# Replacements in a minibinder against a MarR family regulator

The target was a MarR family transcriptional regulator. Its binding site was largely helical, mixing hydrophobic and aromatic side chains with charged ones, and extended onto nearby loops and strands.

Target sequence: MRLTSHDLRELKILKYYRLTRKWACKTYGLTDAELELLIFLDCQNRFTRQEFIDGTYTMSWDKNRWEKLRREGWIEVWRQRNRTTIKYTVYKTSMKCSQIISRIYRILLGEEDLPTSERSIFYNNKTYTDKVFNKAIDDMIKDPTR

Starting minibinder, 77 residues: HHYSPEEQAEILDMFRSAVTLIAAGIARERVKAAEAAGLDVEGVNTPREVFRRARRMARRMFRSMGIEVHDDHDDDH

Modelled complex:
């Protein structure tokens, strides 16, 4: 099932979104804001730096966020364009980024499970927090309404 | 119906997430429609307009669950 703007009415996607987001951020080294910005930008297909700035939910600029996402290979140059006398760069999300976001969607739609047991990033079980997340993942996988 | 500060923060986080996911869905649908029509996809989405729509839709969805959300972007309505 493809995610659309009206799929959220059933709230199935939101029930486990925060758990999946926390897993993804820990796994891929992103903050919540970075991941959510990338989710939006991946759907843009192509974007300029100004559209990146405008795409933040808070509308705030963070030069360090841009530099990190570029340096770590989440966003890459697609090509340079001329419109009139002004040159500008058009960007895209990388293949790595698009594959990770597609995986997040498959997990949220019940087509793939979060890693469990030894494959869980929380498997170490050194903290109470890790135990809470591992139980939440087990409960998510067993949820018959997913 | 009375929310602690922690519960209010969680509601706002869920609302922001819903807005993001709805905005992504709108943007994807518009890009796909442009591609199907053989049109250039650059400029198909204006982020401000897409997020304004997404906030409106998310607010309706939360209200249908009995949750009234107030965020710093309410002046778009």
């Amino acid at each position: 099932m493809r995610l659309t703007s009206h799929d959220l009415r059933e709230l199935k996607i939101l029930k486990y979104y925060r758990l999946t987001r926390k897993w993804a951020c820990k796994t891929y080294g992103l903050t919540d804001a970075e991941l959510e910005l990338l989710i939006f930008l991946d759907c843009q297909n192509r974007f300029t730096r100004q559209e990146f700035i405008d795409g933040t939910y808070t509308m705030s600029w963070d030069k360090n966020r841009w530099e990190k996402l570029r340096r770590e290979g989440w966003i890459e140059v697609w090509r340079q364009r001329n419109r009139t006398t002004i040159k500008y760069t058009v960007y895209k999300t990388s293949m790595k980024c698009s594959q990770i976001i597609s995986r997040i969607y498959r997990i949220l739609l019940g087509e793939e499970d979060l890693p469990t047991s030894e494959r869980s990033i929380f498997y170490n079980n050194k903290t109470y927090t890790d135990k809470v997340f591992n139980k939440a993942i087990d409960d998510m996988i067993k949820d018959p309404t997913r | 119906h009375h929310y602690s500060p922690e519960e209010q923060a969680e509601i706002l986080d869920m609302f922001r997430s819903a807005v993001t996911l709805i905005a992504a869905g709108i943007a994807r649908e518009r890009v796909k429609a442009a591609e199907a029509a053989g049109l250039d996809v650059e400029g198909v989405n204006t982020p401000r307009e897409v997020f304004r729509r997404a906030r409106r839709m998310a607010r309706r969805m939360f209200r249908s669950m009995g949750i009234e959300v107030h965020d710093d972007h309410d002046d778009d309505h």

All structures and binding changes described here were computed with a model, and none was measured.

The binder met the target with two helices, the loop between them and its tail. Each mutant was made from and compared with the parent sequence, meaning the best design up to that point. A replacement was carried forward only if it improved predicted binding.

## T20->D

Binder T20, in the first helix, rested against target E36. T20->D probably left the binder holding the target far less tightly. The model found no reliable placement for the mutant. A likely cause was repulsion between the new carboxylate and that of target E36.

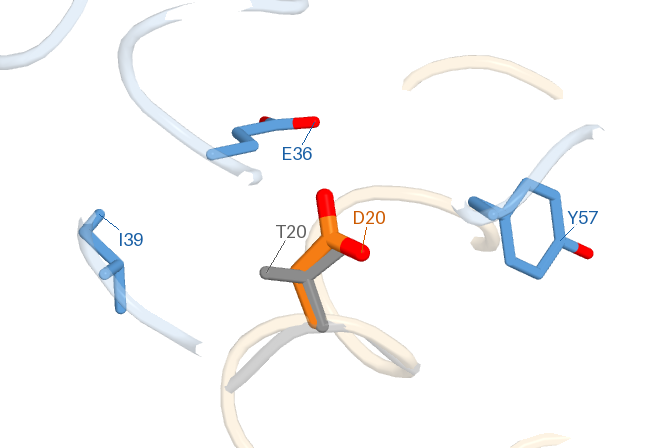
T20->D overlaid on the parent's pose near target E36, I39 and Y57, with the old side chain gray, the new one orange and target residues blue. These views use one predicted model apiece and draw its polar contacts as dashes; the text counts only contacts that most of the models share.

## A23->L

Binder A23, in the first helix, lay against target F40. The prediction for A23->L was that it bound worse. Its bound arrangement was uncertain, but leucine may have been too large for the space beside the aromatic ring.

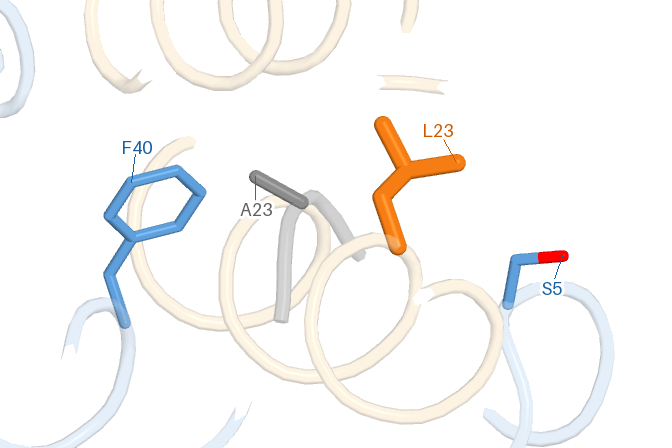
A23->L overlaid on the parent's pose, with target S5 and F40.

## D40->E

Binder D40, in the connecting loop, formed a salt bridge with target R81. According to the prediction, D40->E bound about as well as the parent sequence, which was retained. The glutamate made no lasting contact, and binder I22, P47 and F51 lost touch with target L8, D54 and G55, respectively. These losses did not explain the neutral result.

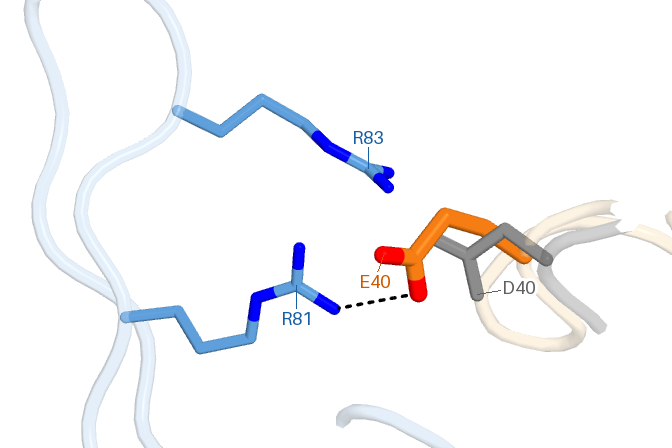
D40->E beside target R81 and R83.

## V19->L

Binder V19, in the first helix, touched target Y57. In this binder, V19->L reduced predicted binding. No dependable complex emerged. Leucine is also hydrophobic, so the shorter shape of valine may have mattered beside the tyrosine.

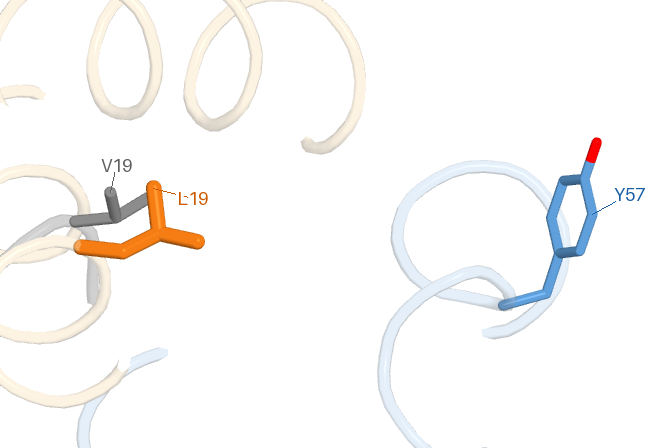
V19->L beside target Y57.

## S17->E

Binder S17, in the first helix, sat against target Y17 and hydrogen-bonded to target R21 and E36. S17->E amounted to a large downgrade in computed binding. The mutant could not be placed with confidence. Glutamate plausibly crowded a spot suited to a small residue while bringing negative charge close to target E36.

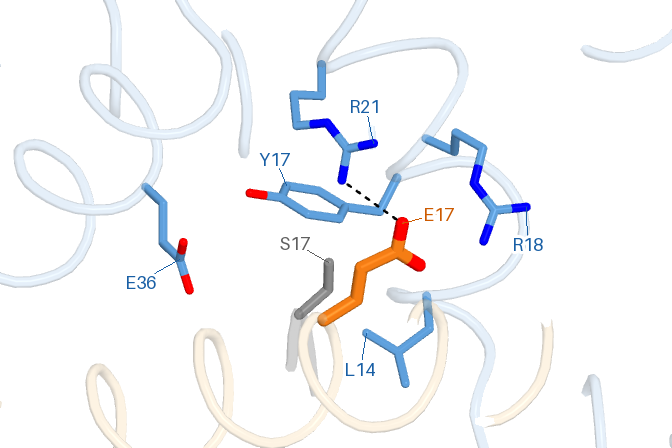
S17->E among target L14, Y17, R18, R21 and E36.

## L21->G

Binder L21, in the first helix, nestled against target L8 and Y17. In predicted binding, L21->G made the binder far inferior to the parent sequence. Its position on the target was unresolved. Glycine removed a hydrophobic side chain and probably loosened the helix as well.

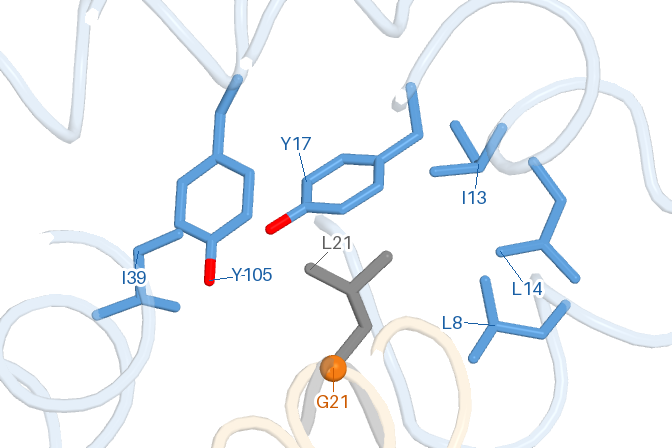
L21->G overlaid on the parent's pose, with target residues including L8, L14 and Y17.

## P47->L

Binder P47, early in the second helix, contacted target F40 and D54. P47->L was expected to leave the binder attached less tightly. The model did not settle on a binding mode. A branched, wholly nonpolar side chain may have fitted this partly polar spot poorly.

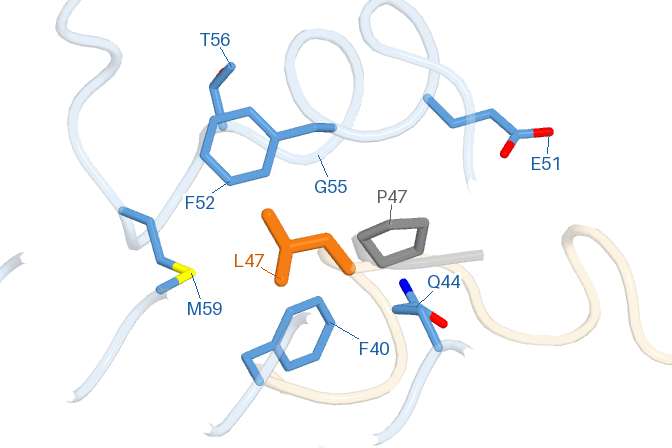
P47->L near target F40, Q44, E51 and G55.

## F51->L

Binder F51, in the second helix, lay across target F40, G55 and Y57. The computed verdict on F51->L was weaker binding. No trustworthy contacts could be read, but leucine presumably covered this aromatic patch less well than a flat ring did.

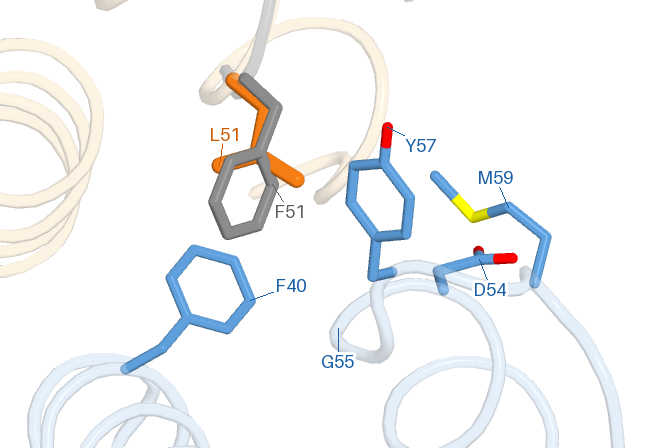
F51->L near target F40, G55 and Y57.

## R55->V

Binder R55, in the second helix, leaned on target Y57. According to the prediction, R55->V bound worse than the parent sequence. The mutant's docking was uncertain. Valine lacks the reach and charge of arginine and is less favorable in helices, any of which could have contributed.

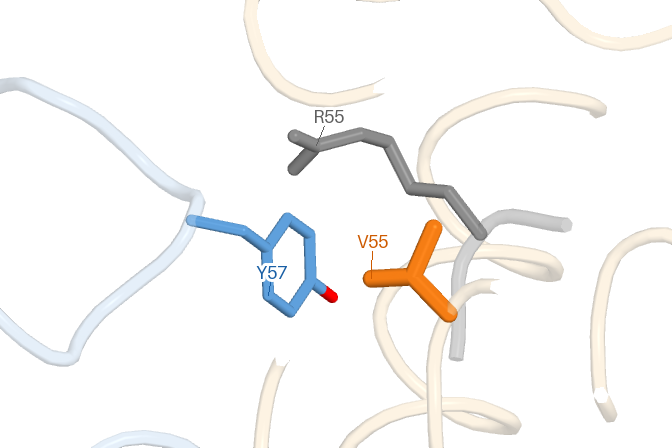
R55->V beside target Y57.

## I26->S

Binder I26, in the first helix, had no consistent contact with the target. I26->S sharply reduced modelled binding and gave no convincing complex. Interface contacts did not account for this, though the isoleucine may have supported the binder's own fold.

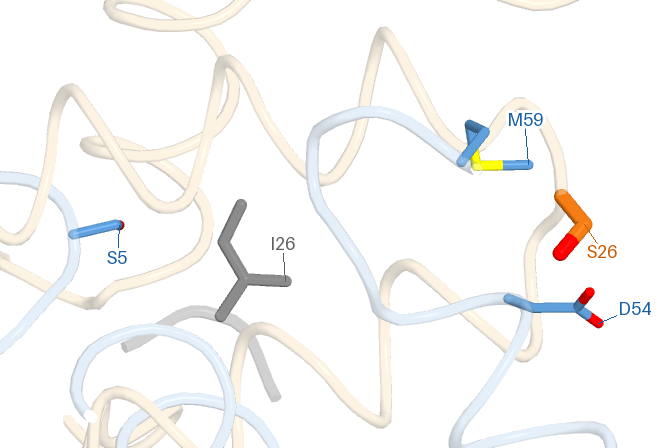
I26->S overlaid on the parent's pose, with target S5, D54 and M59.

## R16->A

Binder R16, in the first helix, lay alongside target Y57. R16->A was a predicted downgrade to binding. The bound geometry was unclear, but alanine was probably too short to replace the contact that arginine had supplied.

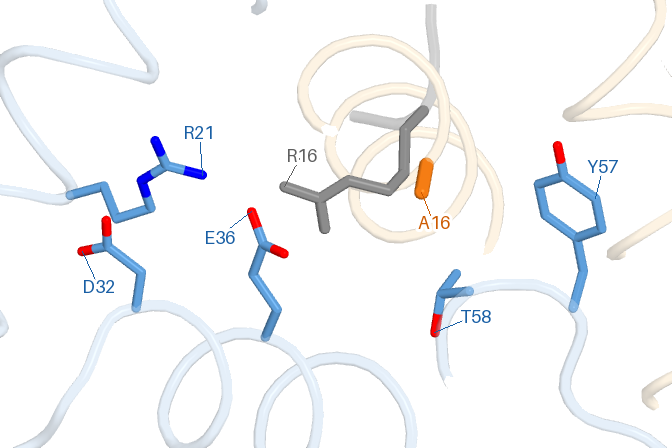
R16->A near target R21, E36 and Y57.

## F51->T

This replacement returned to binder F51 and its contacts with target F40, G55 and Y57. In computed binding, F51->T fell far below the parent sequence. No reliable arrangement was found. Small, polar threonine cost more than leucine had, suggesting that the position needed a broad hydrophobic surface.

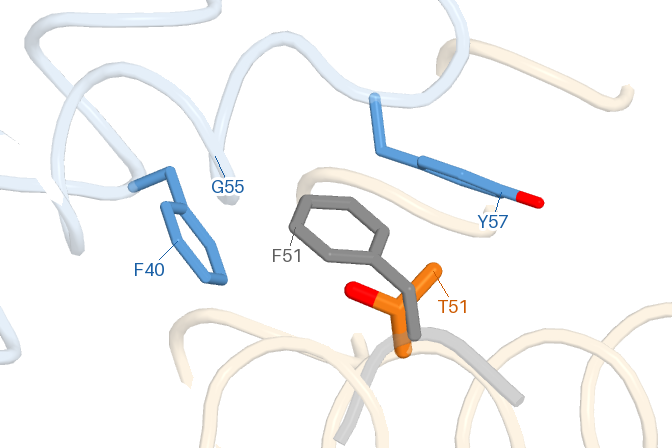
F51->T with target F40, G55 and Y57.

## A24->W

Binder A24, in the first helix, only grazed target I39, F40, C43 and Y105. A24->W was predicted to leave binding much weaker. The model could not seat the mutant convincingly. The gap among those target residues was probably far too small for an indole ring.

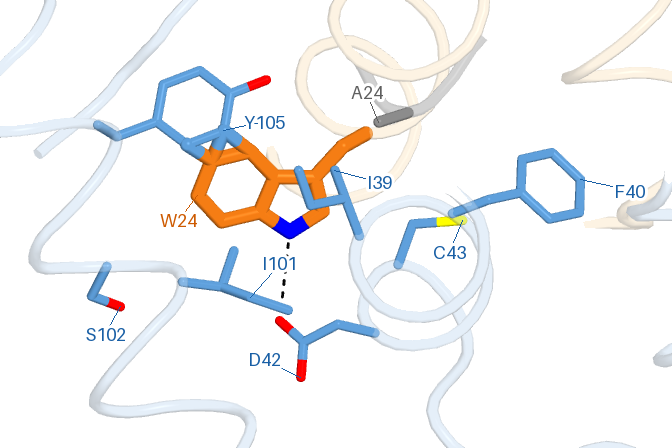
A24->W among target I39, F40, C43 and Y105.

## V19->E

Binder V19, the helical residue touching target Y57, was next given a charge. The outlook for V19->E was much worse predicted binding. Its placement remained doubtful. Taken with the milder loss for leucine, this suggested that both compact shape and nonpolar character mattered here.

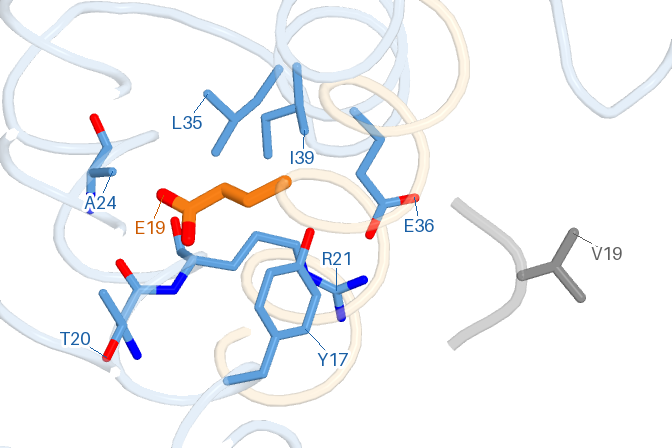
V19->E overlaid on the parent's pose, with target residues including Y17, R21 and E36.

## T20->F

Binder T20, which rested against target E36, was exchanged for an aromatic residue. According to the prediction, T20->F bound better than the parent sequence, and it was carried forward.

The phenylalanine still contacted target E36. Elsewhere, binder V31 gained contact with target Q44, while binder R55 and D71 lost their packing and hydrogen bond, respectively, with target Y57. The ring probably filled space that threonine had left open, without the charge conflict of aspartate.

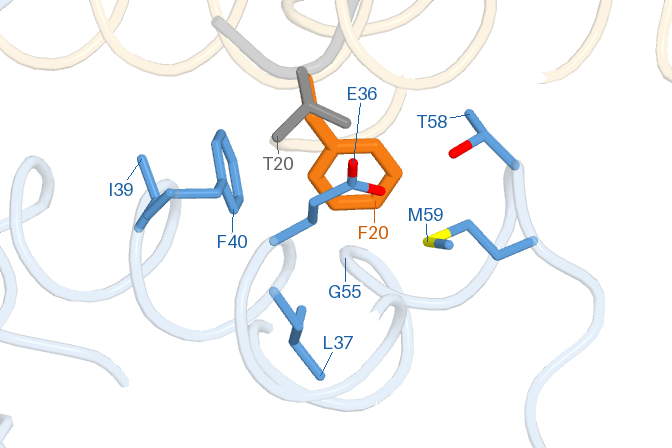
T20->F near target E36, L37, I39 and F40.

## R55->M

In the new parent sequence, binder R55 only brushed target Y57. R55->M greatly reduced computed binding and left the complex poorly defined. So faint a contact did not explain the loss. Since valine and methionine both removed a positive charge, that charge may have helped the binder's fold or its overall electrostatics.

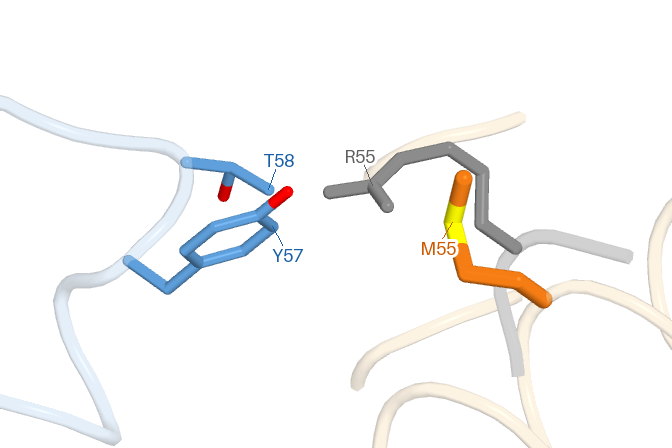
R55->M beside target Y57 and T58.

## V31->S

Binder V31, late in the first helix, touched target Q44. V31->S was a large upgrade to predicted binding and joined T20->F in the parent sequence.

The serine kept that contact and added a hydrogen bond to the backbone of target Q44. Binder F20 gained contacts with target Y17 and I39, and binder L21 with target L14. Meanwhile, binder D13 lost its salt bridge to target R21, and binder S17 its hydrogen bonds to target R21 and E36. A small hydroxyl probably suited the exposed backbone and may have let the helix settle into closer hydrophobic packing.

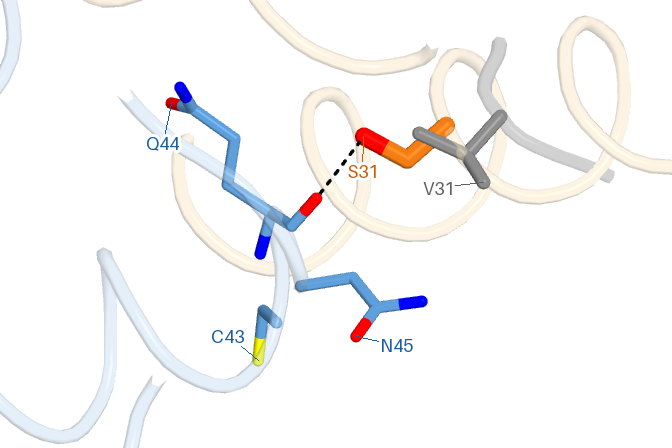
V31->S beside target C43, Q44 and N45.

## G25->E

Binder G25, within the first helix, made no persistent target contact. In modelled binding, G25->E made the binder superior to the parent sequence, and it was kept.

The glutamate lay against target M1, R2 and L3 and hydrogen-bonded to the backbone of the latter two. Binder L21 gained target L3 and L8 while losing L14, and binder I22 also gained target L8. Salt bridges from binder E10 and D13 to target R18 disappeared. The carboxylate likely anchored the target's N-terminus through its backbone NH groups, and replacing glycine may also have steadied the helix.

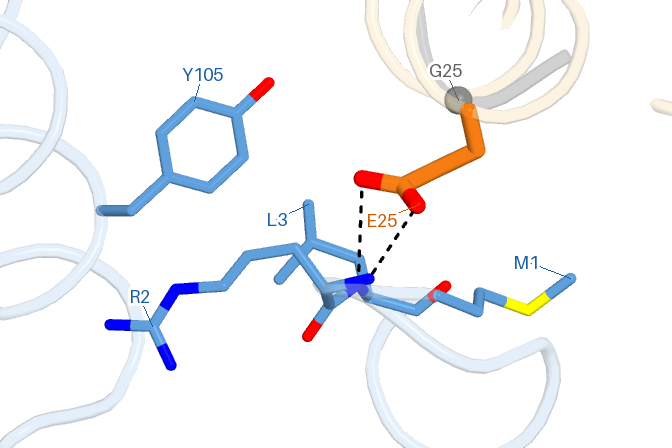
G25->E with target M1, R2, L3 and Y105.

## P47->Q

Binder P47 now contacted target F40, D54 and G55. P47->Q left predicted binding about as tight as before and was not adopted. The glutamine kept the contact with target F40 and exchanged the other packing for a hydrogen bond to the backbone of target G55. That bond, which a leucine side chain could not make, may have offset the loss.

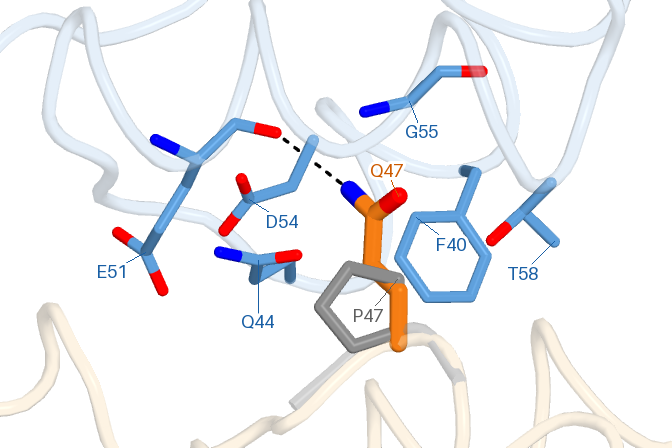
P47->Q near target F40, D54 and G55.

## T20->F/G25->E/V31->S

The best design combined these three replacements. It was predicted to bind far better than the starting minibinder, and its interface was modelled with confidence.

Final sequence: HHYSPEEQAEILDMFRSAVFLIAAEIARERSKAAEAAGLDVEGVNTPREVFRRARRMARRMFRSMGIEVHDDHDDDH

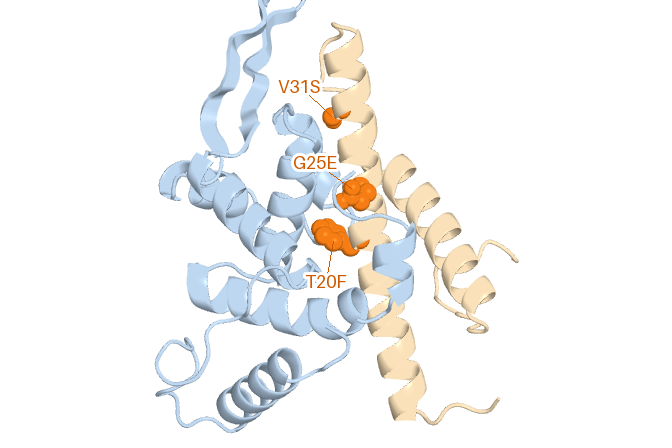
The final complex, with the target pale blue, the binder pale orange and the side chains of T20->F/G25->E/V31->S as orange spheres.

## What the target wanted from a binder

The predictions favored a hydrophobic center: binder F20 against target Y17, E36 and I39, binder L21 against target L3, L8 and Y17, and aromatic binder F51 against target F40 and T58. Around it, they rewarded polar side chains that reached target backbone, namely glutamate at binder position 25 and serine at 31. Acidic binder residues E35, D40 and E42 paired with target arginines, although the salt bridge from D40 appeared dispensable in the starting design.

The predictions also favored keeping binder positions 17, 23 and 24 small, and retaining V19, R16, I26 and R55, the last two despite little direct contact. Binder position 47 accepted proline or glutamine, whereas leucine fared worse in an earlier parent sequence. They argued against acidic residues at binder positions 17, 19 and 20, bulk in tight spaces, and trimming the large hydrophobic side chains at 21 and 51.